# A minibinder helix on a tail completion protein

The surface this binder covers is a stretch of β-strands with loops alongside, on the tail completion protein from Desulfurobacteriaceae. The strands display mostly hydrophobic side chains, bordered by charged ones, and the loops add a tyrosine and several polar groups. A 77-residue minibinder lays its first helix across them.

Target sequence, possibly one domain of the protein: MRKEILAELQSFLESKFPSLYVGRGYRNPAQVLSAKERSHAISIVPASDTQKRLNTKKQITWKILLIVSLRANTSEEGIDTLVETLEAIEKAVDQTNLNGLVIDVNTTGSILNPEVSHPFYEAALEIEVLYRR

Starting binder: SREDNARVLLLILRLAIRKFKSASPEDRPEEAREFLVSLRDILRAVGKDKELKRQIIRILRKDGDAYSAFEAEVENQ

In silico complex, binder last:
């Protein structure tokens, strides 16, 4: 079930954002953007889950990080683009159930990474995937 | 890699702090509990990496409310 959810999430993000490289697992911005034609990336990083039994099934809330990395020529452009990209991903993710694999997908918070410096910019968007198995 | 794993853990920490600090007063007790669960999971994943523990403490101290919540919960256990 979880492998199918990750595969569908990756396909969904690739479809919605065809100019972004979408990968599984985290790589720092310099590595994931090392190809010069690649200026934006999303890394899908599974984090934690909670489970609740509902009679004959378990309901699972699975936290996944979408880590956004980008390269920009100025800090103003980098931050503006990062914020715009986060908002676009949030809007897209809030409107999907991954082709019916899951009950719901919600964004639950975001943070800009202050440890990443020009020309790279990085943020994490936390999502929760709700499903039953 | 180890450095990449450390970066993810620090992002998770910063997210947990943001969510705790942004909670409304009526939600703060539940958010504090969730923050402490997150912090315990992070420290467990850090293991014996002393430099990463120092970075975690440094981040927590920069936000005095998050560090105070951590200290208070440890003493009540």
């Amino acid at each position: 079930m979880r492998k199918e959810i990750l595969a569908e999430l990756q396909s969904f993000l690739e479809s919605k954002f065809p100019s972004l490289y979408v990968g599984r697992g985290y790589r720092n911005p310099a590595q994931v953007l090392s190809a010069k034609e690649r200026s934006h990336a999303i890394s899908i990083v599974p984090a934690s889950d909670t489970q609740k039994r509902l009679n004959t099934k378990k309901q699972i809330t699975w936290k996944i990080l979408l880590i956004v990395s980008l390269r920009a020529n100025t800090s103003e452009e980098g931050i503006d683009t990062l914020v715009e990209t986060l908002e676009a991903i949030e809007k897209a993710v809030d409107q999907t159930n991954l082709n019916g694999l899951v009950i719901d997908v919600n964004t639950t918070g975001s943070i800009l990474n202050p440890e990443v410096s020009h020309p790279f910019y990085e943020a994490a968007l936390e999502i929760e995937v709700l499903y039953r198995r | 890699s180890r450095e990449d794993n450390a970066r993810v853990l620090l992002l998770i920490l910063r997210l947990a702090i943001r969510k705790f600090k942004s909670a409304s007063p009526e939600d703060r007790p539940e958010e504090a509990r969730e923050f402490l669960v997150s912090l315990r999971d992070i420290l467990r994943a850090v293991g014996k990496d002393k430099e990463l523990k120092r970075q975690i403490i440094r981040i927590l101290r920069k936000d005095g409310d998050a560090y105070s919540a951590f200290e208070a919960e440890v003493e009540n256990q």

Every structure and binding outcome here is computed, and none is measured. Each mutant is built from and compared with the incumbent, the best design so far. Substitutions are always in the binder, in its first helix unless stated otherwise.

## The central strands and the Tyr26 loop

Binder Leu11 rests on target Ile67, Asn113 and Ala124, and binder Leu15 on target Ser110 and Ile111. Does Leu11→Ile with Leu15→Phe enhance binding?

Prediction: No, it reduces binding. Phe15 spreads across the strands, but Ile11 only grazes the target, and binder Lys19 loses its salt bridge to target Glu126. The bulky ring may shift the helix, or isoleucine may fit less snugly.

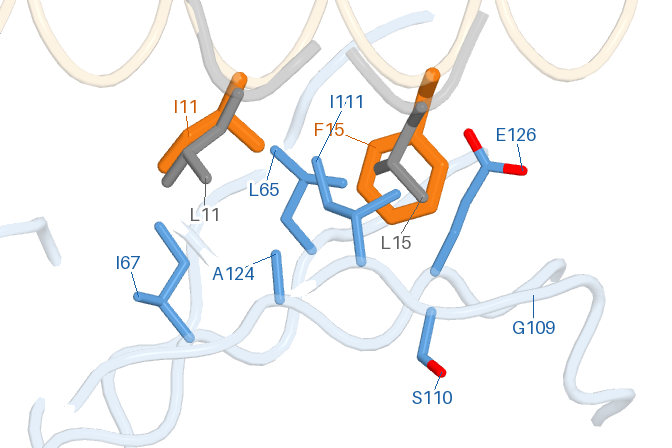
Leu11→Ile and Leu15→Phe, with old side chains gray, new ones orange, and target residues including Ile67, Ile111 and Ala124 blue. Only one of the repeated predictions is pictured each time, with dashes for its possible hydrogen bonds; the text goes by what most predictions agree on, which may be fewer bonds.

Starting from the same leucines on those strands, is binding better after Leu11→Glu with Leu15→Val, or not?

Prediction: It is far worse. The binder has no reliable placement. A likely cause is the cost of burying a carboxylate on a hydrophobic patch, perhaps compounded by valine's shorter reach.

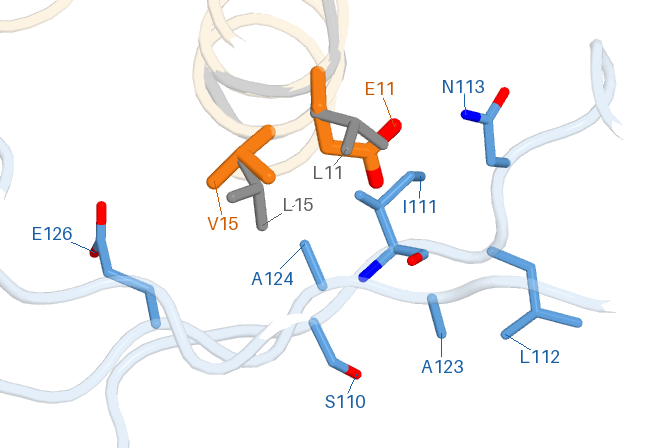
Leu11→Glu and Leu15→Val, laid onto the incumbent's pose near target Ile111, Asn113 and Ala124.

Binder Asp4 leans on target Tyr26, while Leu11 meets target Ile67, Asn113 and Ala124. What is the impact of Asp4→Asn with Leu11→Met on binding strength?

Prediction: Binding strength increases, and this mutant becomes the incumbent. Both positions keep their contacts. Asn4 adds hydrogen bonds to target Asn28 and Gln31, and Met11 also reaches target Tyr26 and Ile111. An amide can both donate and accept hydrogen bonds, and flexible methionine can follow an uneven surface, so either may contribute.

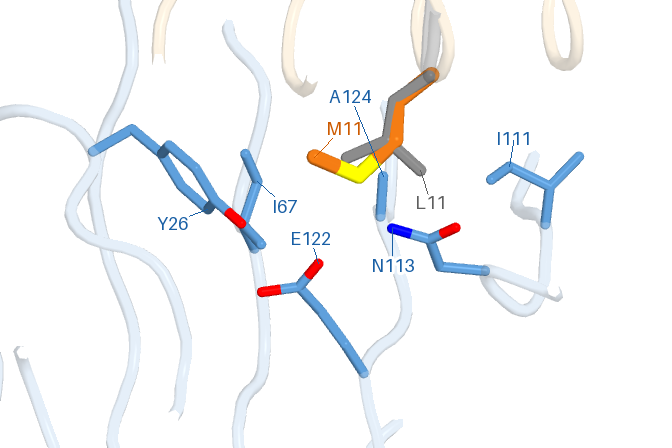
Leu11→Met among target Tyr26, Ile67, Ile111 and Asn113.

Binder Leu15 now lies against target Gly109, Ser110, Ile111 and Glu126. Binder Lys19 pairs with Glu126, close to the like charge of target Lys63. What is expected of Leu15→Ile with Lys19→Phe?

Prediction: Binding is likely much impaired relative to the incumbent. No dependable complex emerges. Removing the salt bridge plausibly costs more than relieving the repulsion gains, though this pair does not separate the substitutions.

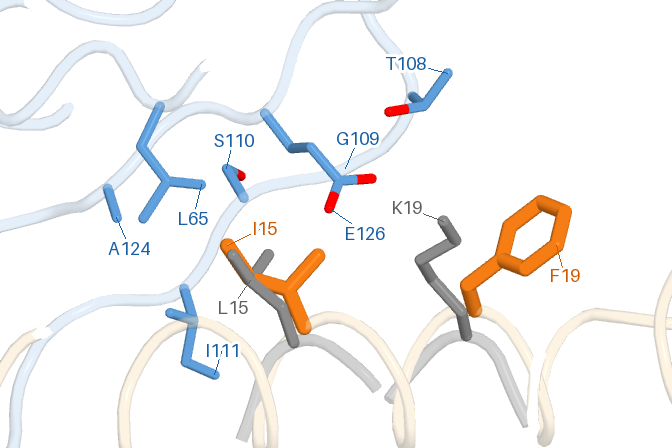
Leu15→Ile and Lys19→Phe beside target Thr108, Ile111 and Glu126.

Binder Asn4 and Val8 both touch target Tyr26, and Asn4 hydrogen-bonds to target Asn28 and Gln31. Does Asn4→Ile with Val8→Met enhance binding?

Prediction: No, it greatly reduces binding. The binder's position becomes uncertain. Isoleucine cannot make the amide's hydrogen bonds, and the longer methionine may crowd the tyrosine.

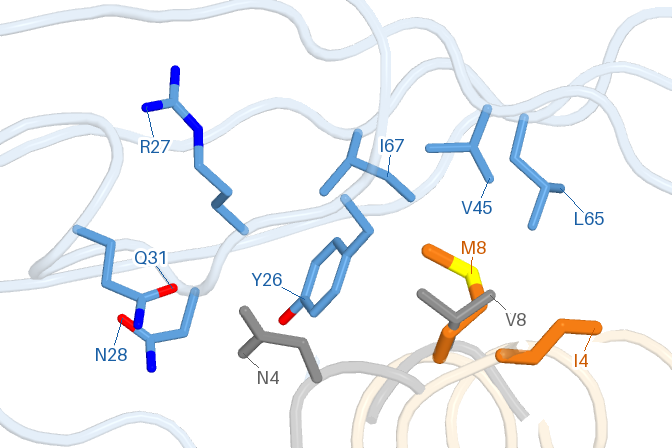
Asn4→Ile and Val8→Met near target Tyr26, Asn28, Gln31 and Val45.

## From Ser110 to Glu115

Binder Leu10 has no lasting contact with the target, and binder Arg18 rests on target Ile111. Is binding better after Leu10→Arg with Arg18→Lys, or not?

Prediction: Better, yes, and this mutant is the new incumbent. Arg10 forms a salt bridge with target Glu115, against which binder Arg14 now also packs. Lys18 keeps Ile111 and hydrogen-bonds to the backbone of target Ser110. These polar links seem to outweigh some lost packing by binder Met11 and Arg14, though neither substitution can be credited alone.

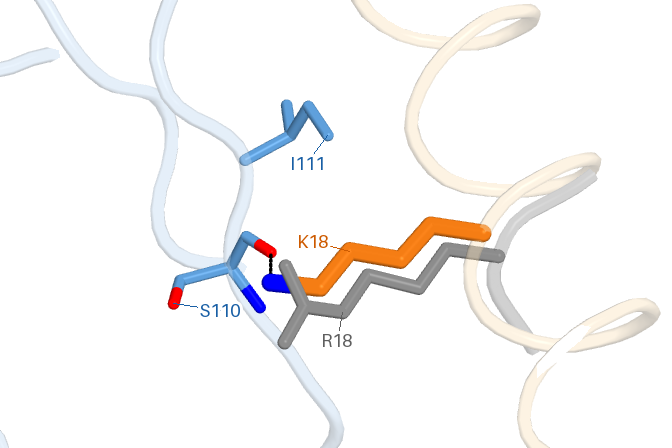
Arg18→Lys beside target Ser110 and Ile111.

Binder Leu15 covers target Gly109 through Ile111 and Glu126, while binder Tyr67, in the fourth helix, makes no regular contact. How does Leu15→Ile with Tyr67→Thr affect binding strength?

Prediction: It is essentially unaffected, so the incumbent stays. Ile15 keeps leucine's partners and adds target Ala124. The similarly sized hydrophobic side chains appear to do the same job.

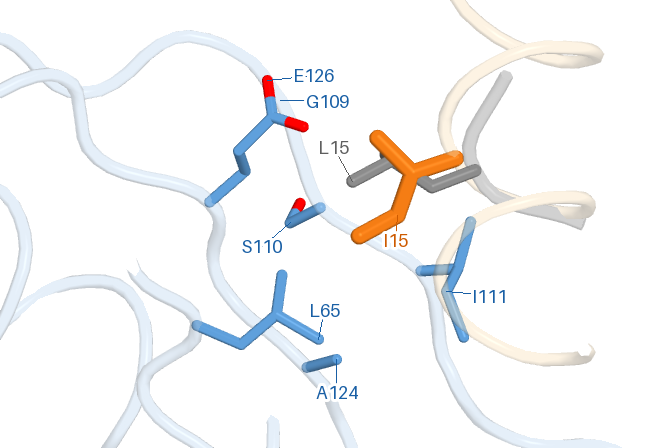
Leu15→Ile against target Gly109, Ser110, Ile111 and Ala124.

Binder Arg7 lies along target Tyr26 and Asn28. Binder Arg14 touches target Pro114 and forms a salt bridge with target Glu115. What is expected of Arg7→Tyr with Arg14→Met?

Prediction: Binding is likely severely impaired. Tyr7 hydrogen-bonds to target Asn113 and Glu122, but Met14 retains only Pro114, and binder Asn4 loses its hydrogen bonds. The new links apparently cannot repay a weaker hold on both loops.

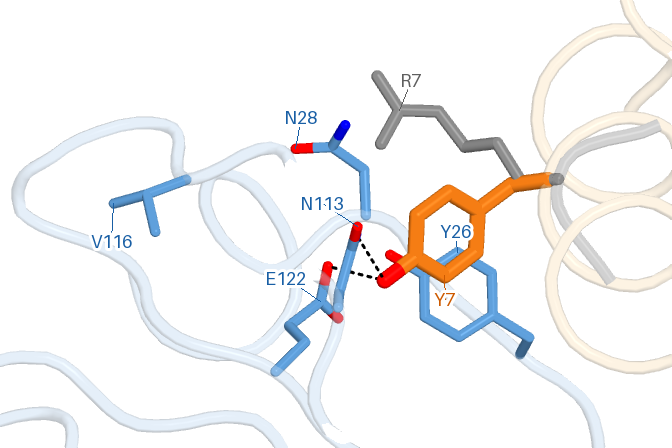
Arg7→Tyr among target Tyr26, Asn28, Asn113 and Glu122.

Binder Ala45, in the second helix, has no consistent target partner, whereas Leu15 sits on the strand around target Ser110. Does Leu15→Ile with Ala45→Val enhance binding?

Prediction: No, binding is about unaltered, and neither substitution is kept. Ile15 again adds target Ala124 without evident benefit. Its repeated tolerance points to Lys19→Phe as the likelier culprit in their earlier pairing.

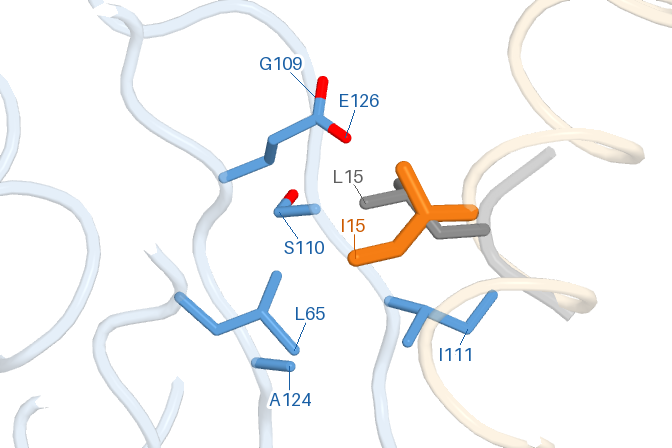
Leu15→Ile near target Leu65, Ile111, Ala124 and Glu126.

## The flanking loops

Binder Asn4 hydrogen-bonds to target Asn28 and Gln31, and binder Arg14 pairs with target Glu115. Is binding better after Asn4→Glu with Arg14→Trp, or not?

Prediction: It is worse. Glu4 touches target Tyr26 and Arg27 and bonds to the backbone of Asn28, but misses Gln31. Trp14 covers target Ile111, Pro114 and Glu115 with no salt bridge. Broader packing seems a poor trade for matched polar groups.

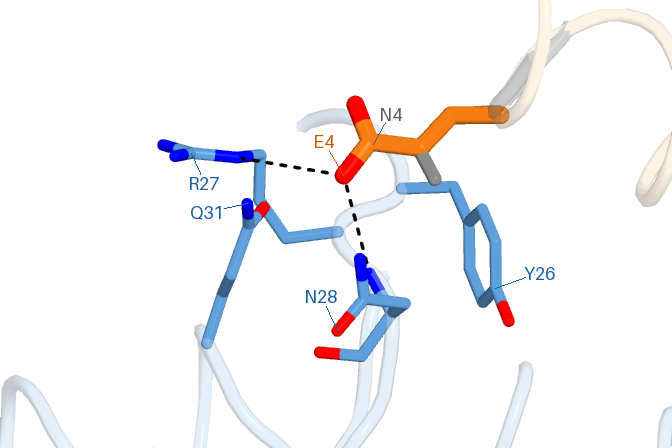
Asn4→Glu beside target Tyr26, Arg27, Asn28 and Gln31.

Binder Asn4 holds the target's Asn28 and Gln31, and binder Arg10 has its own salt bridge to target Glu115. What is the impact of Asn4→Leu with Arg10→Asn?

Prediction: Binding strength decreases sharply. Leu4 meets target Tyr26 and Arg27 without hydrogen bonding, Asn10 offers Glu115 only a hydrogen bond, and binder Met11 leaves Tyr26. Weakening the polar attachments to both loops probably explains the drop.

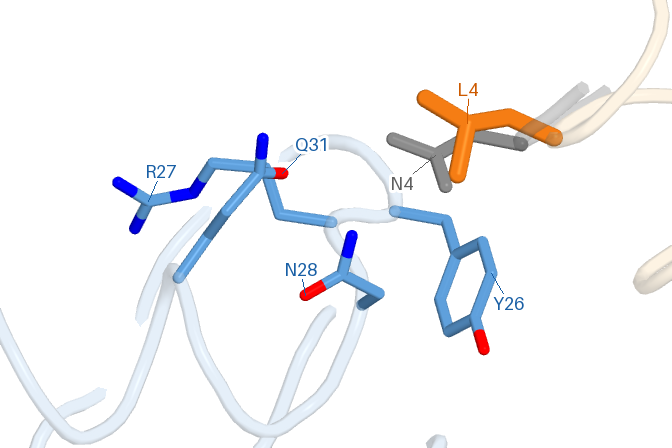
Asn4→Leu beside target Tyr26, Arg27, Asn28 and Gln31.

Binder Arg10 pairs with target Glu115, and binder Ile12 rests on target Leu65. What is expected of Arg10→His with Ile12→Trp?

Prediction: Binding is likely comparable, and the incumbent stands. His10 touches and hydrogen-bonds to Glu115, while Trp12 keeps Leu65 and extends to target Ala47 and Ser48. Binder Glu34 gains a salt bridge to target Lys63. Both substitutions may be harmless, or these gains may offset the lost charge pair.

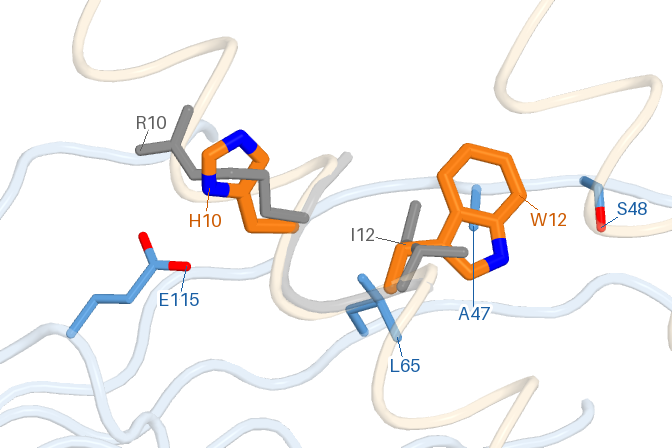
Arg10→His and Ile12→Trp with target Ala47, Ser48, Leu65 and Glu115.

## The Ile111 strand and its neighbours

Binder Val8 touches target Tyr26. Binder Lys18 rests on target Ile111 and bonds to the backbone of target Ser110. Does Val8→Gln with Lys18→Tyr enhance binding?

Prediction: No, it reduces binding by a wide margin. Gln8 keeps Tyr26 and reaches target Val45, but Tyr18 merely brushes the strand. The lost backbone bond and a polar amide in hydrophobic surroundings may both hurt, despite new polar contacts from binder Arg7.

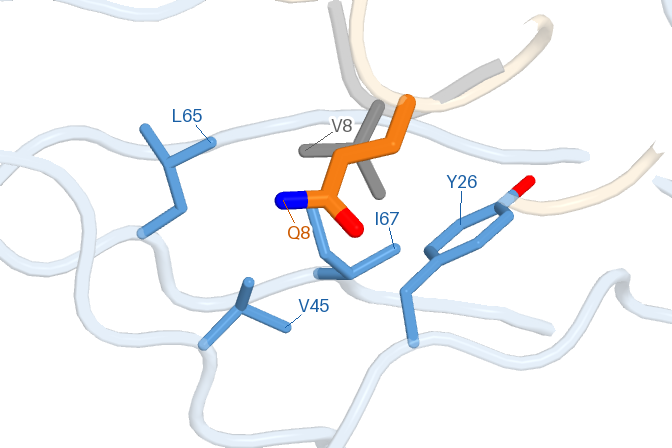
Val8→Gln among target Tyr26, Val45, Leu65 and Ile67.

Binder Arg7 contacts target Tyr26 and Asn28, and Leu15 lies over the strand at target Ile111. Is binding better after Arg7→Ser with Leu15→Ile, or not?

Prediction: Not better, just about unchanged, so the incumbent remains. Ser7 hardly reaches Tyr26, and Ile15 packs as in earlier mutants. Since isoleucine seems neutral there, Arg7 probably contributes little.

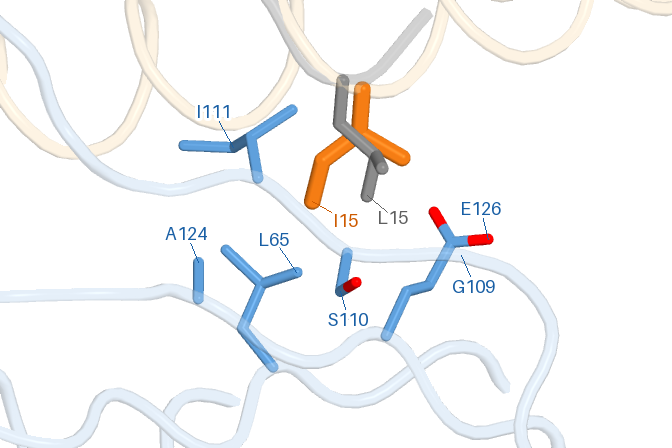
Leu15→Ile over target Ser110, Ile111, Ala124 and Glu126.

Binder Lys18 engages target Ser110 and Ile111, while binder Ile59, in the third helix, skims target Glu115. How does Lys18→Ile with Ile59→Phe affect binding strength?

Prediction: It decreases. Ile18 makes only faint contact with Ile111, and Phe59 finds no stable target partner. Losing lysine's bond to the target backbone is the simplest explanation, although an effect of Phe59 on the binder's fold is possible.

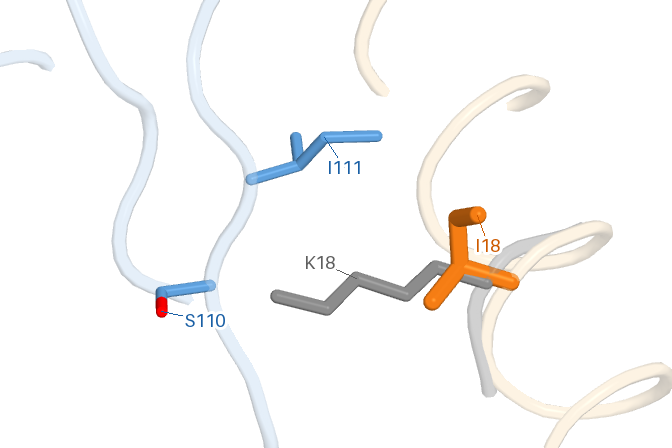
Lys18→Ile beside target Ser110 and Ile111.

Binder Met11 nestles against target Tyr26, Ile67 and Asn113, and Leu15 against target Gly109 through Ile111 and Glu126. What is expected of Met11→Lys with Leu15→Phe?

Prediction: Binding is likely greatly impaired, and the incumbent is retained. The mutant settles into no trustworthy arrangement. Like glutamate, lysine probably puts a charge where the surface is too hydrophobic for it, and Phe15 may add crowding.

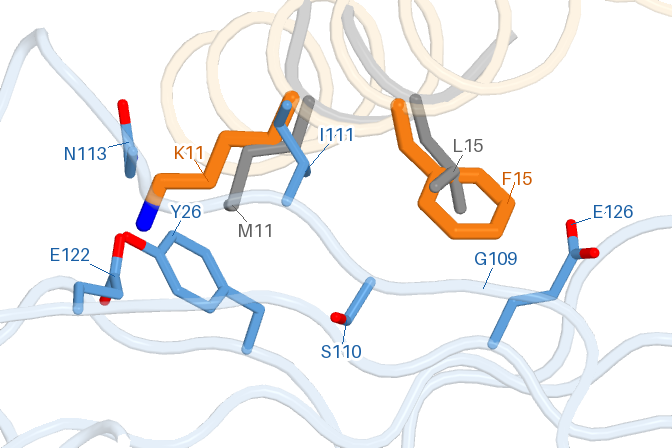
Met11→Lys and Leu15→Phe, laid onto the incumbent's pose near target Tyr26, Ile111, Asn113 and Glu126.

## The whole interface

The best design carries Asp4→Asn, Leu10→Arg, Leu11→Met and Arg18→Lys. It is predicted to bind far better than the start, with a confidently modelled interface.

Final binder: SRENNARVLRMILRLAIKKFKSASPEDRPEEAREFLVSLRDILRAVGKDKELKRQIIRILRKDGDAYSAFEAEVENQ

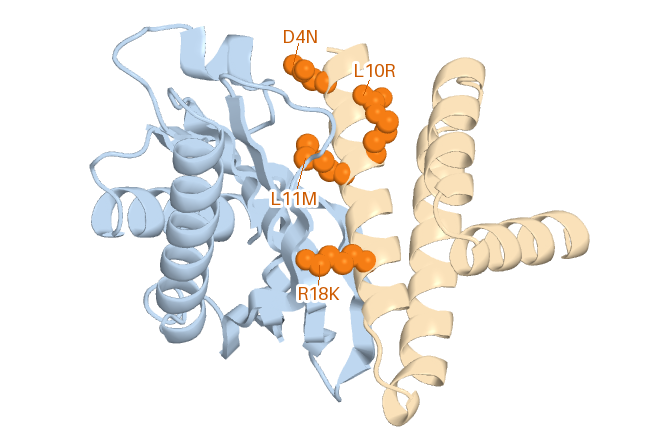
The final complex, with the target pale blue, the binder pale orange, and side chains that differ from the start as orange spheres.

What does this target want from a binder?

The predictions favor a helix with a hydrophobic centre and polar attachments around it, although paired substitutions leave each position's share an inference. In the centre, they favor methionine at binder position 11, leucine or isoleucine at 15, and compact valine at 8. Around it, they favor asparagine at 4 for target Asn28 and Gln31, arginines at 10 and 14 for target Glu115, lysine at 18 for the backbone of target Ser110, and lysine at 19 for target Glu126. Serine at 7 appears tolerated, as does histidine at 10 together with tryptophan at 12.

The predictions disfavor mutants with either charge at 11, phenylalanine at 15 or longer side chains at 8, and those that trade the polar groups at 4, 14, 18 or 19 for hydrophobic or aromatic ones.